# A minibinder against an ENTH-domain-containing protein

A tyrosine at the start of a helix is the landmark of this site, with a hydrophobic strip running beyond it and charged residues nearby. The target is an ENTH-domain-containing protein from Neocallimastigaceae, possibly just one domain of it, and the binder has 82 residues and three helices. All structures and binding changes here are predictions, with no measurement behind them.

Target sequence: MDSFKNMTYWDAVGILNKVKNVVMNYSEWEIKVRDATNNEPWGASSTLMKEIARGTYQIDSFNDIMNTIYTRLTECTDDKWRQCYKALQLLEYLIKNGSEKVVKSCHENIYVIRALQKFIYVDPNGKDQGINGIISNKIYKKFNKSFQKKKKKNSILIF

Starting binder: MSEKEEFIEVIEKLIEILEKILEFVEENMDPDDDDVRDFIKEIKEIIKLLEKRKDVASDDGSHGSSPNYSSYDQILDQVFKE

Here is the predicted structure of the unmutated complex.
């Protein structure tokens, strides 16, 4: 097979990711979260997002999902802002559509999330991109709004 | 024929694939593009990791964190099925 001669850049990215998943021994759920929070210019599919949300109801996959999200957030750099943006976007989705344990986990890990504030930029012209490593204030505010709303609704179940 | 020799052979094939990908990217993409530069760095990091695992396996294989050999075989199949 000589597919390397007709290879696109994104084909090369896909091959590296497949090799990396095995070399790093990522679990199925770690792979799913990493796929949803990658550096590609397009977003995760709704099917993938729903699968991850369903996974938050299983104790074994829950920890893999959440730990991988927090790892993505701690790897936030100027050059990897898409991964960080997508991780926060996924986390907001899971607060709304996943297990109630997601909200508790966010509370316990709130300092990882709050550390992202140094990357937040308020664009006076309405641009919502994290240029120069600044994460859009829009996604952080959306996350925080959803997080606070769910905390209030879950107050009876909070430990 | 041994599991050790098969593992080393698979690692060498993976390194060869990654080196061909690296050559493709360096010849066809702008290395001043931040995404391309990060991708090149990542390829090199994985190659280095694979080389370390090959060296450990060659010495005596006493490491308790050896990867699953069957998973590596499946990667080669998946790459060529594209």
């Amino acid at each position: 097979m000589d597919s390397f001669k007709n290879m696109t850049y994104w084909d090369a990215v896909g091959i590296l990711n497949k090799v990396k998943n095995v070399v790093m021994n990522y679990s199925e759920w770690e792979i799913k979260v990493r796929d949803a929070t990658n550096n590609e210019p397009w977003g995760a599919s709704s099917t993938l997002m729903k699968e991850i949300a369903r996974g938050t109801y299983q104790i074994d996959s829950f920890n893999d999902i959440m730990n991988t999200i927090y790892t993505r957030l701690t790897e936030c750099t100027d050059d990897k802002w898409r991964q960080c943006y997508k991780a926060l976007q996924l986390l907001e989705y899971l607060i709304k559509n996943g297990s109630e344990k997601v909200v508790k986990s966010c509370h316990e890990n709130i300092y990882v999330i709050r550390a992202l504030q140094k990357f937040i930029y308020v664009d006076p012209n309405g641009k919502d991109q994290g240029i120069n490593g600044i994460i859009s204030n829009k996604i952080y505010k959306k996350f925080n709004k959803s997080f606070q709303k769910k905390k209030k609704k879950n107050s009876i179940l909070i430990f | 024929m041994s599991e050790k020799e098969e593992f080393i052979e698979v690692i060498e094939k993976l390194i060869e694939i990654l080196e061909k990908i690296l050559e493709f990217v360096e010849e066809n993409m702008d290395p001043d593009d931040d995404d391309v530069r990060d991708f090149i760095k990542e390829i090199k990091e994985i190659i280095k990791l694979l080389e370390k695992r090959k060296d450990v396996a060659s010495d005596d294989g006493s490491h308790g964190s050896s990867p699953n050999y069957s998973s590596y075989d499946q990667i080669l199949d998946q790459v060529f099925k594209e």

Each step changes binder residues in the template, meaning the best design so far.

## The charged patch and the hydrophobic strip

Step 1 is Asp35Glu in helix 2, where the aspartate hydrogen-bonds to target Asn39 and forms a salt bridge with target Arg82. After this change, the binder is predicted to bind tighter, and it becomes the template. Glu35 keeps the bridge but loses the hydrogen bond. Binder Asp38 now rests against target Asp79, while binder Asp34 no longer crowds that like charge, which may explain the gain.

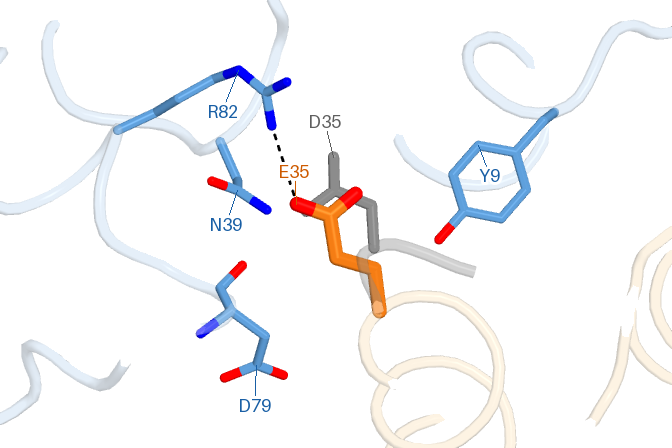
Asp35Glu beside target Asn39, Asp79 and Arg82, with the old side chain gray, the new one orange and target residues blue. These views use one predicted model apiece and draw its polar contacts as dashes; the description keeps to bonds found in a majority of the models.

Step 2 combines Ile21Val in helix 1 with Glu35Lys and Ile46Ser in helix 2. Ile21 touches target Ala12 and Ile15, Glu35 pairs with target Arg82, and Ile46 meets target Leu16 and Lys20. Binding is expected to be far looser than the template's. Val21 keeps its partners, but Lys35 loses the bridge and Ser46 only grazes the target. Reversing a charge and removing hydrophobic bulk are both plausible causes.

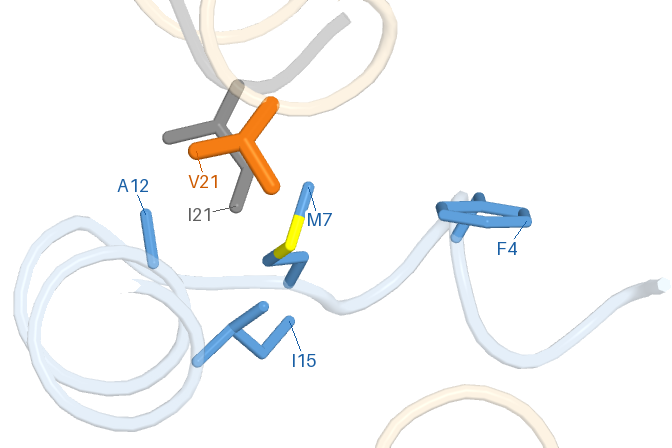
Ile21Val with target Phe4, Met7, Ala12 and Ile15.

Step 3 makes Ile17Arg, Met29Lys, Asp38Gln and Phe39Tyr. Ile17 brushes target Phe4 and Ile15, Met29 lies on target Tyr9, Asp38 on target Asp79, and Phe39 spans target Tyr9, Ala12, Val13 and Leu16. The predicted interface is far worse, and the binder cannot be placed reliably. A hydroxyl may be unwelcome in the nonpolar surroundings of position 39, though no change is isolated.

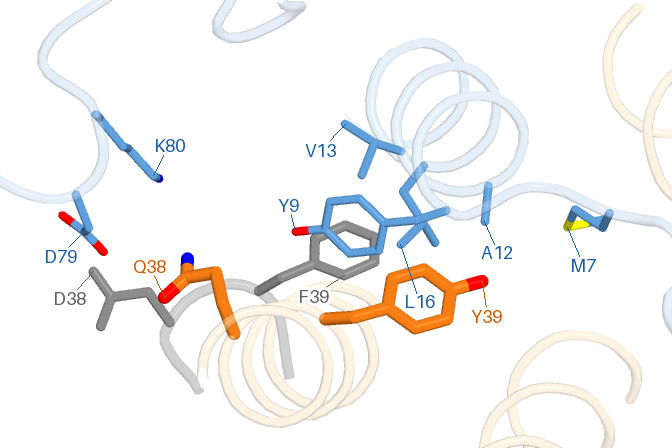
Phe39Tyr and Asp38Gln with target Tyr9, Ala12, Val13, Leu16 and Asp79.

Step 4 brings Lys20Leu, Asp34His, Glu42Ala and Val79Met. Binder Lys20 touches target Met1 and Phe4, Asp34 skims target Asp79, and Val79 meets target Ile15. Glu42 lies against target Leu16 and Lys20, forming a salt bridge with the latter. Predicted binding worsens sharply, with no dependable arrangement of the complex. The lost acid at position 42 is one suspect.

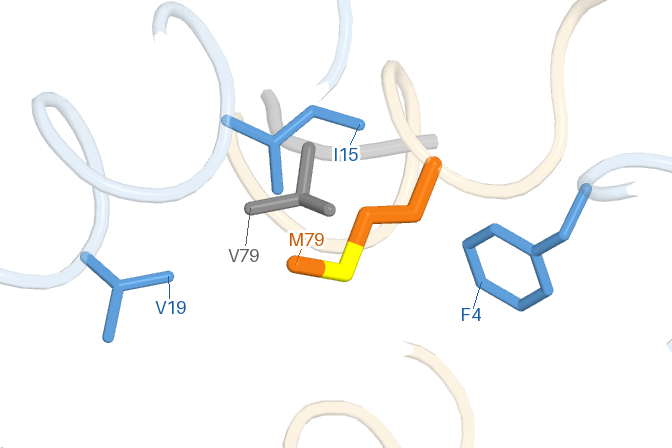
Val79Met with target Phe4, Ile15 and Val19.

## The valine end of the strip

Step 5 takes Val79Met alone, in helix 3 against target Ile15. Afterward, the binder is expected to bind as before, and the template stands. Met79 also reaches target Val19, to no evident benefit. This points to the other changes as the source of the loss in step 4.

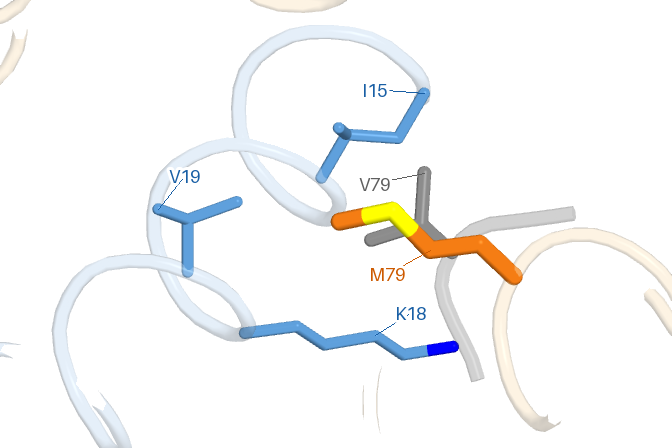
Val79Met with target Ile15, Lys18 and Val19.

Step 6 joins Ile21Ala, Ile43Val, Leu50Phe and Ser71Asp. Ile21 sits on target Ala12 and Ile15 and Leu50 on target Val23, while Ile43 and Ser71 lightly touch target Leu16 and Val22, respectively. This variant is predicted to bind far more loosely and has no trustworthy placement. Shrinking two hydrophobic side chains while enlarging another may spoil the fit along the strip.

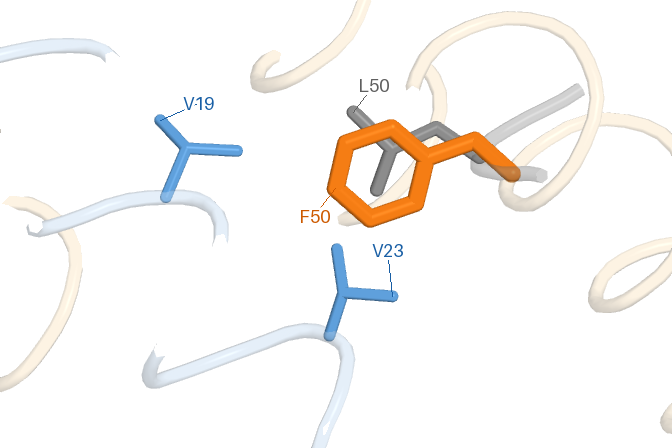
Leu50Phe with target Val19 and Val23.

## The face of binder helix 2

Step 7 makes Lys20Ile, Glu35Asp and Asp38Tyr. Binder Lys20 contacts target Met1 and Phe4, Glu35 bridges to target Arg82, and Asp38 abuts target Asp79. The modelled interface is about on a par with that of the template, which stays. Ile20 retains target Phe4, and Asp35 keeps the bridge while hydrogen-bonding to target Asn39 and, through backbone, Tyr9. Tyr38 lies on target Asp79 and Lys80 and hydrogen-bonds to target Gln83. Gains here may offset the reversal of step 1.

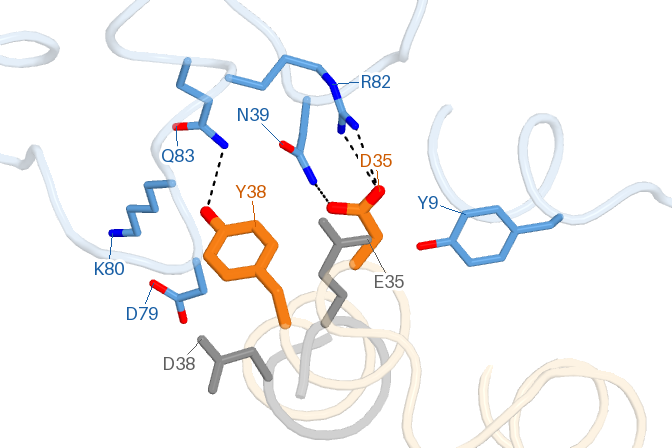
Glu35Asp and Asp38Tyr with target Asn39, Asp79, Lys80, Arg82 and Gln83.

Step 8 tries Ile17Met, Phe39Leu and Tyr72Glu. Ile17 grazes target Phe4 and Ile15, Phe39 covers target Tyr9, Ala12, Val13 and Leu16, and Tyr72 covers target Val22 and Val23. Modelled binding worsens greatly. Met17 sits closer to its partners, but Leu39 misses target Leu16, Glu72 holds no lasting contact, and Glu35 loses its bridge. Removing two aromatic rings from the strip probably outweighs the new packing.

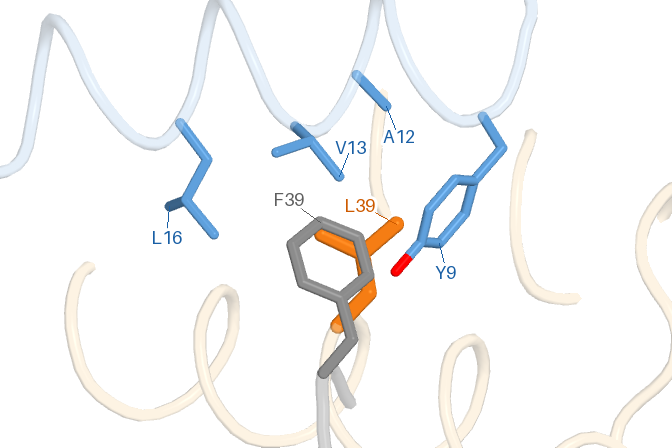
Phe39Leu with target Tyr9, Ala12, Val13 and Leu16.

Step 9 is Glu42Leu alone, replacing the acid that touches target Leu16 and pairs with target Lys20. After it, the binder is expected to bind far more loosely, and its position is uncertain. Leucine offers packing but no charge, suggesting that the carboxylate matters here.

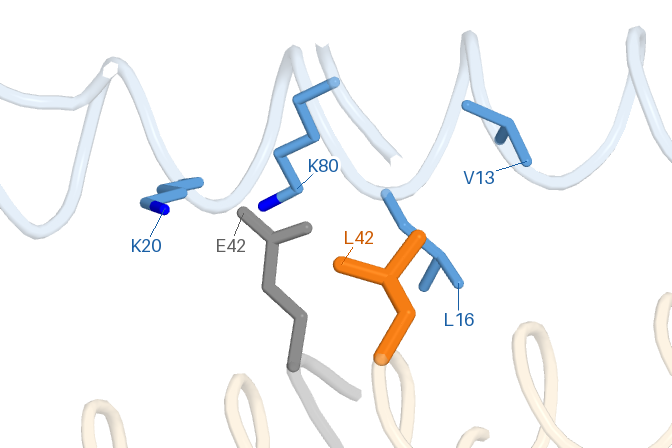
Glu42Leu with target Val13, Leu16, Lys20 and Lys80.

## The target's N-terminal loop and adjoining helix

Step 10 combines Phe24Trp, Met29Glu and Asp38Ser. Phe24 in helix 1 rests on target Met7 and Thr8, loop residue Met29 on target Tyr9, and Asp38 on target Asp79. The predicted interface is better, and all three changes enter the template. Trp24 adds packing with target Phe4 and Tyr9 and hydrogen-bonds to the Phe4 backbone. Glu29 stays on target Tyr9, and Ser38 hydrogen-bonds to target Asp79. The larger ring with its NH donor and the relief of charge repulsion could each contribute.

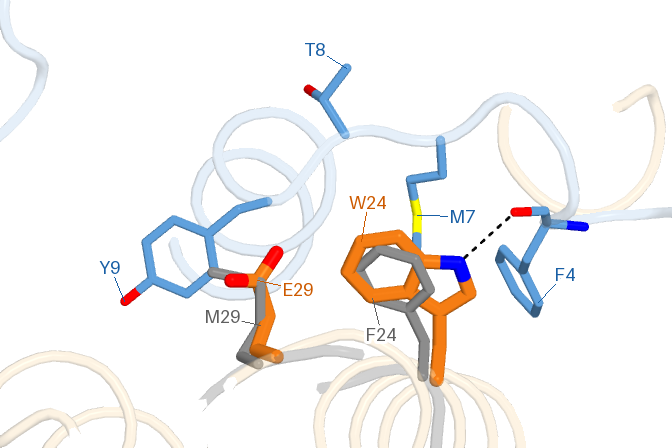
Phe24Trp and Met29Glu with target Phe4, Met7, Thr8 and Tyr9.

Step 11 makes Lys20Arg, Glu29Gln and Ile75Met. Binder Lys20 touches target Phe4, Glu29 target Tyr9, and Ile75 target Lys18, Val19 and Val22. Predicted binding holds, and the template is unchanged. Each replacement keeps the same partners, so these positions seem tolerant, although binder Gln78 loses a hydrogen bond to target Lys18 and binder Val79 leaves target Phe4.

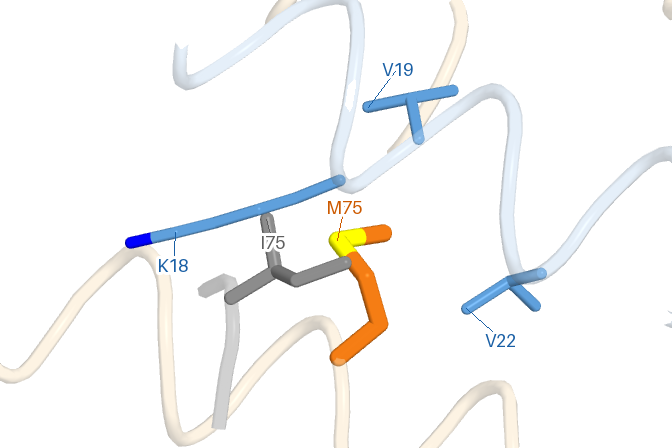
Ile75Met with target Lys18, Val19 and Val22.

Step 12 brings Trp24Met, Val36Phe, Ser38Arg and Asn68His. Trp24 covers target Phe4, Met7, Thr8 and Tyr9, Val36 meets that same tyrosine, Ser38 bonds to target Asp79, and Asn68 skims target Val22. After these changes, the binder is predicted to bind more loosely. Phe36 keeps its partner, Arg38 bridges to target Asp79 and His68 hydrogen-bonds to target Asn25. However, Met24 retains only target Met7, and binder Glu35 and Glu42 lose bridges to target Arg82 and Lys80. These losses plausibly dominate.

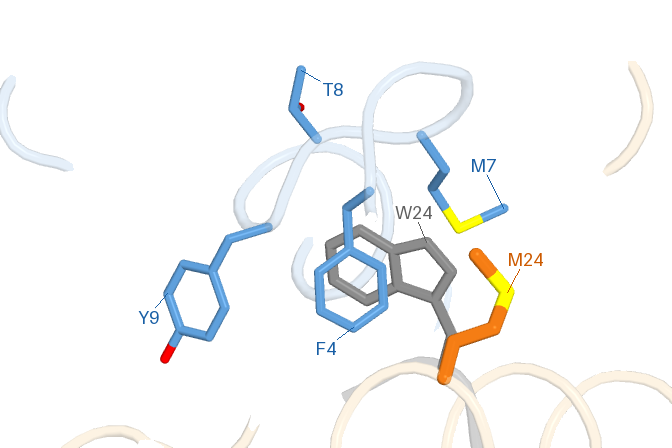
Trp24Met with target Phe4, Met7, Thr8 and Tyr9.

## The middle of the strip and its flanks

Step 13 tries Ile21Trp, Glu35Asp, Glu42Trp and Glu82Ser. Ile21 faces target Ala12 and Ile15, Glu35 pairs with target Arg82, Glu42 with target Lys20 and Lys80, and terminal Glu82 brushes target Asp2 and Ser3. Computed binding is far looser, and no reliable complex emerges. Losing the acid at position 42 echoes step 9, and tryptophan may also be too bulky at 21.

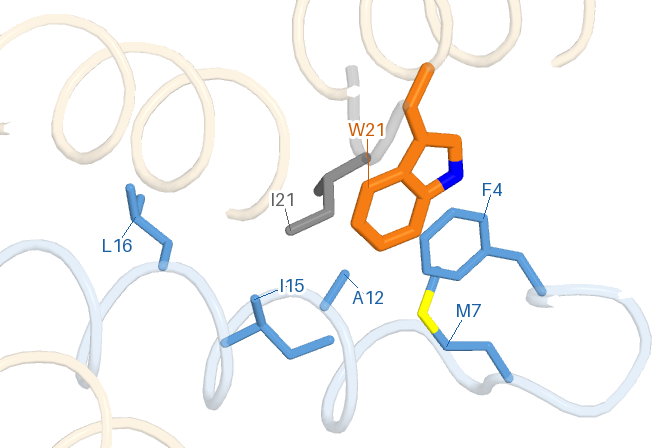
Ile21Trp laid onto the template's pose, with target Phe4, Met7, Ala12, Ile15 and Leu16.

Step 14 joins Ile21Val, Glu42Asp, Ile75Thr and Asp77Lys. Ile21 and Glu42 have the partners just described, Ile75 lies on target Lys18, Val19 and Val22, and Asp77 has no lasting contact. The modelled interface is better, and this design becomes the template. Val21 adds target Phe4, Asp42 keeps only the bridge to target Lys80, Thr75 retains its partners, and Lys77 stays off the target. The contacts do not clearly explain the gain, but they suggest that a shorter acid suffices at position 42. Val21 also looks an unlikely sole cause of the loss in step 2.

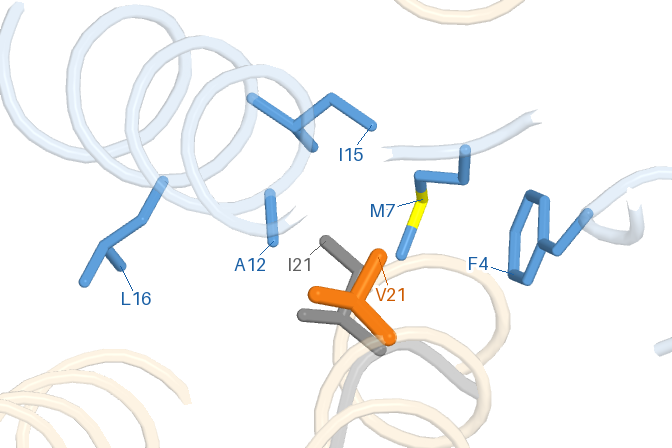
Ile21Val with target Phe4, Met7, Ala12, Ile15 and Leu16.

Step 15 makes Asp34Lys, Leu76Val and Val79Ile. Asp34 grazes target Asp79, Leu76 has no regular target partner, and Val79 touches target Ile15 and Lys18. Computed binding holds, so the template stays. Lys34 gains a bridge to target Asp78, Val76 remains out of contact, and Ile79 keeps only target Ile15. A new salt bridge apparently does not guarantee a net gain.

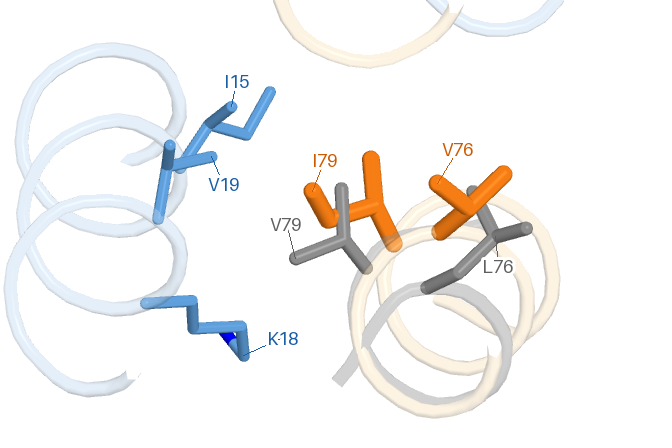
Val79Ile and Leu76Val with target Ile15, Lys18 and Val19.

## The whole interface

The best design comes from step 14 and is predicted to bind far better than the starting binder, with a confidently modelled interface. It carries Ile21Val, Phe24Trp, Met29Glu, Asp35Glu, Asp38Ser, Glu42Asp, Ile75Thr and Asp77Lys.

Final binder: MSEKEEFIEVIEKLIEILEKVLEWVEENEDPDDDEVRSFIKDIKEIIKLLEKRKDVASDDGSHGSSPNYSSYDQTLKQVFKE

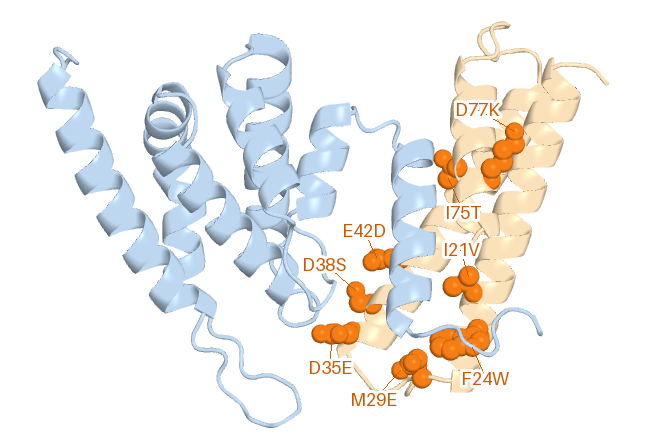
The final complex, with the target pale blue, the binder pale orange and side chains that differ from the start as orange spheres.

The predictions favor continuous hydrophobic cover along the strip. Binder Phe39 spans target Tyr9, Ala12, Val13 and Leu16, valine or isoleucine at 21 meets target Ala12 and Ile15, and binder Ile43 and Ile46 cover target Leu16. Binder Leu49, Leu50 and Tyr72 gather around target Val23, while Trp24 offers the N-terminal loop a broad ring and a hydrogen bond. At the charged patch, they favor glutamate at binder position 35 for target Arg82, an acid at 42 for target Lys20 or Lys80, and possibly a neutral hydrogen-bond donor at 38 beside target Asp79.

The clearest thing to avoid is a hydrophobic replacement for the acid at 42. Combined changes also caution, less directly, against lysine at binder position 35, alanine or tryptophan at 21, serine at 46, and replacing Trp24, Phe39 or Tyr72. Binder positions 20, 29, 75 and 79 appear to allow more choice.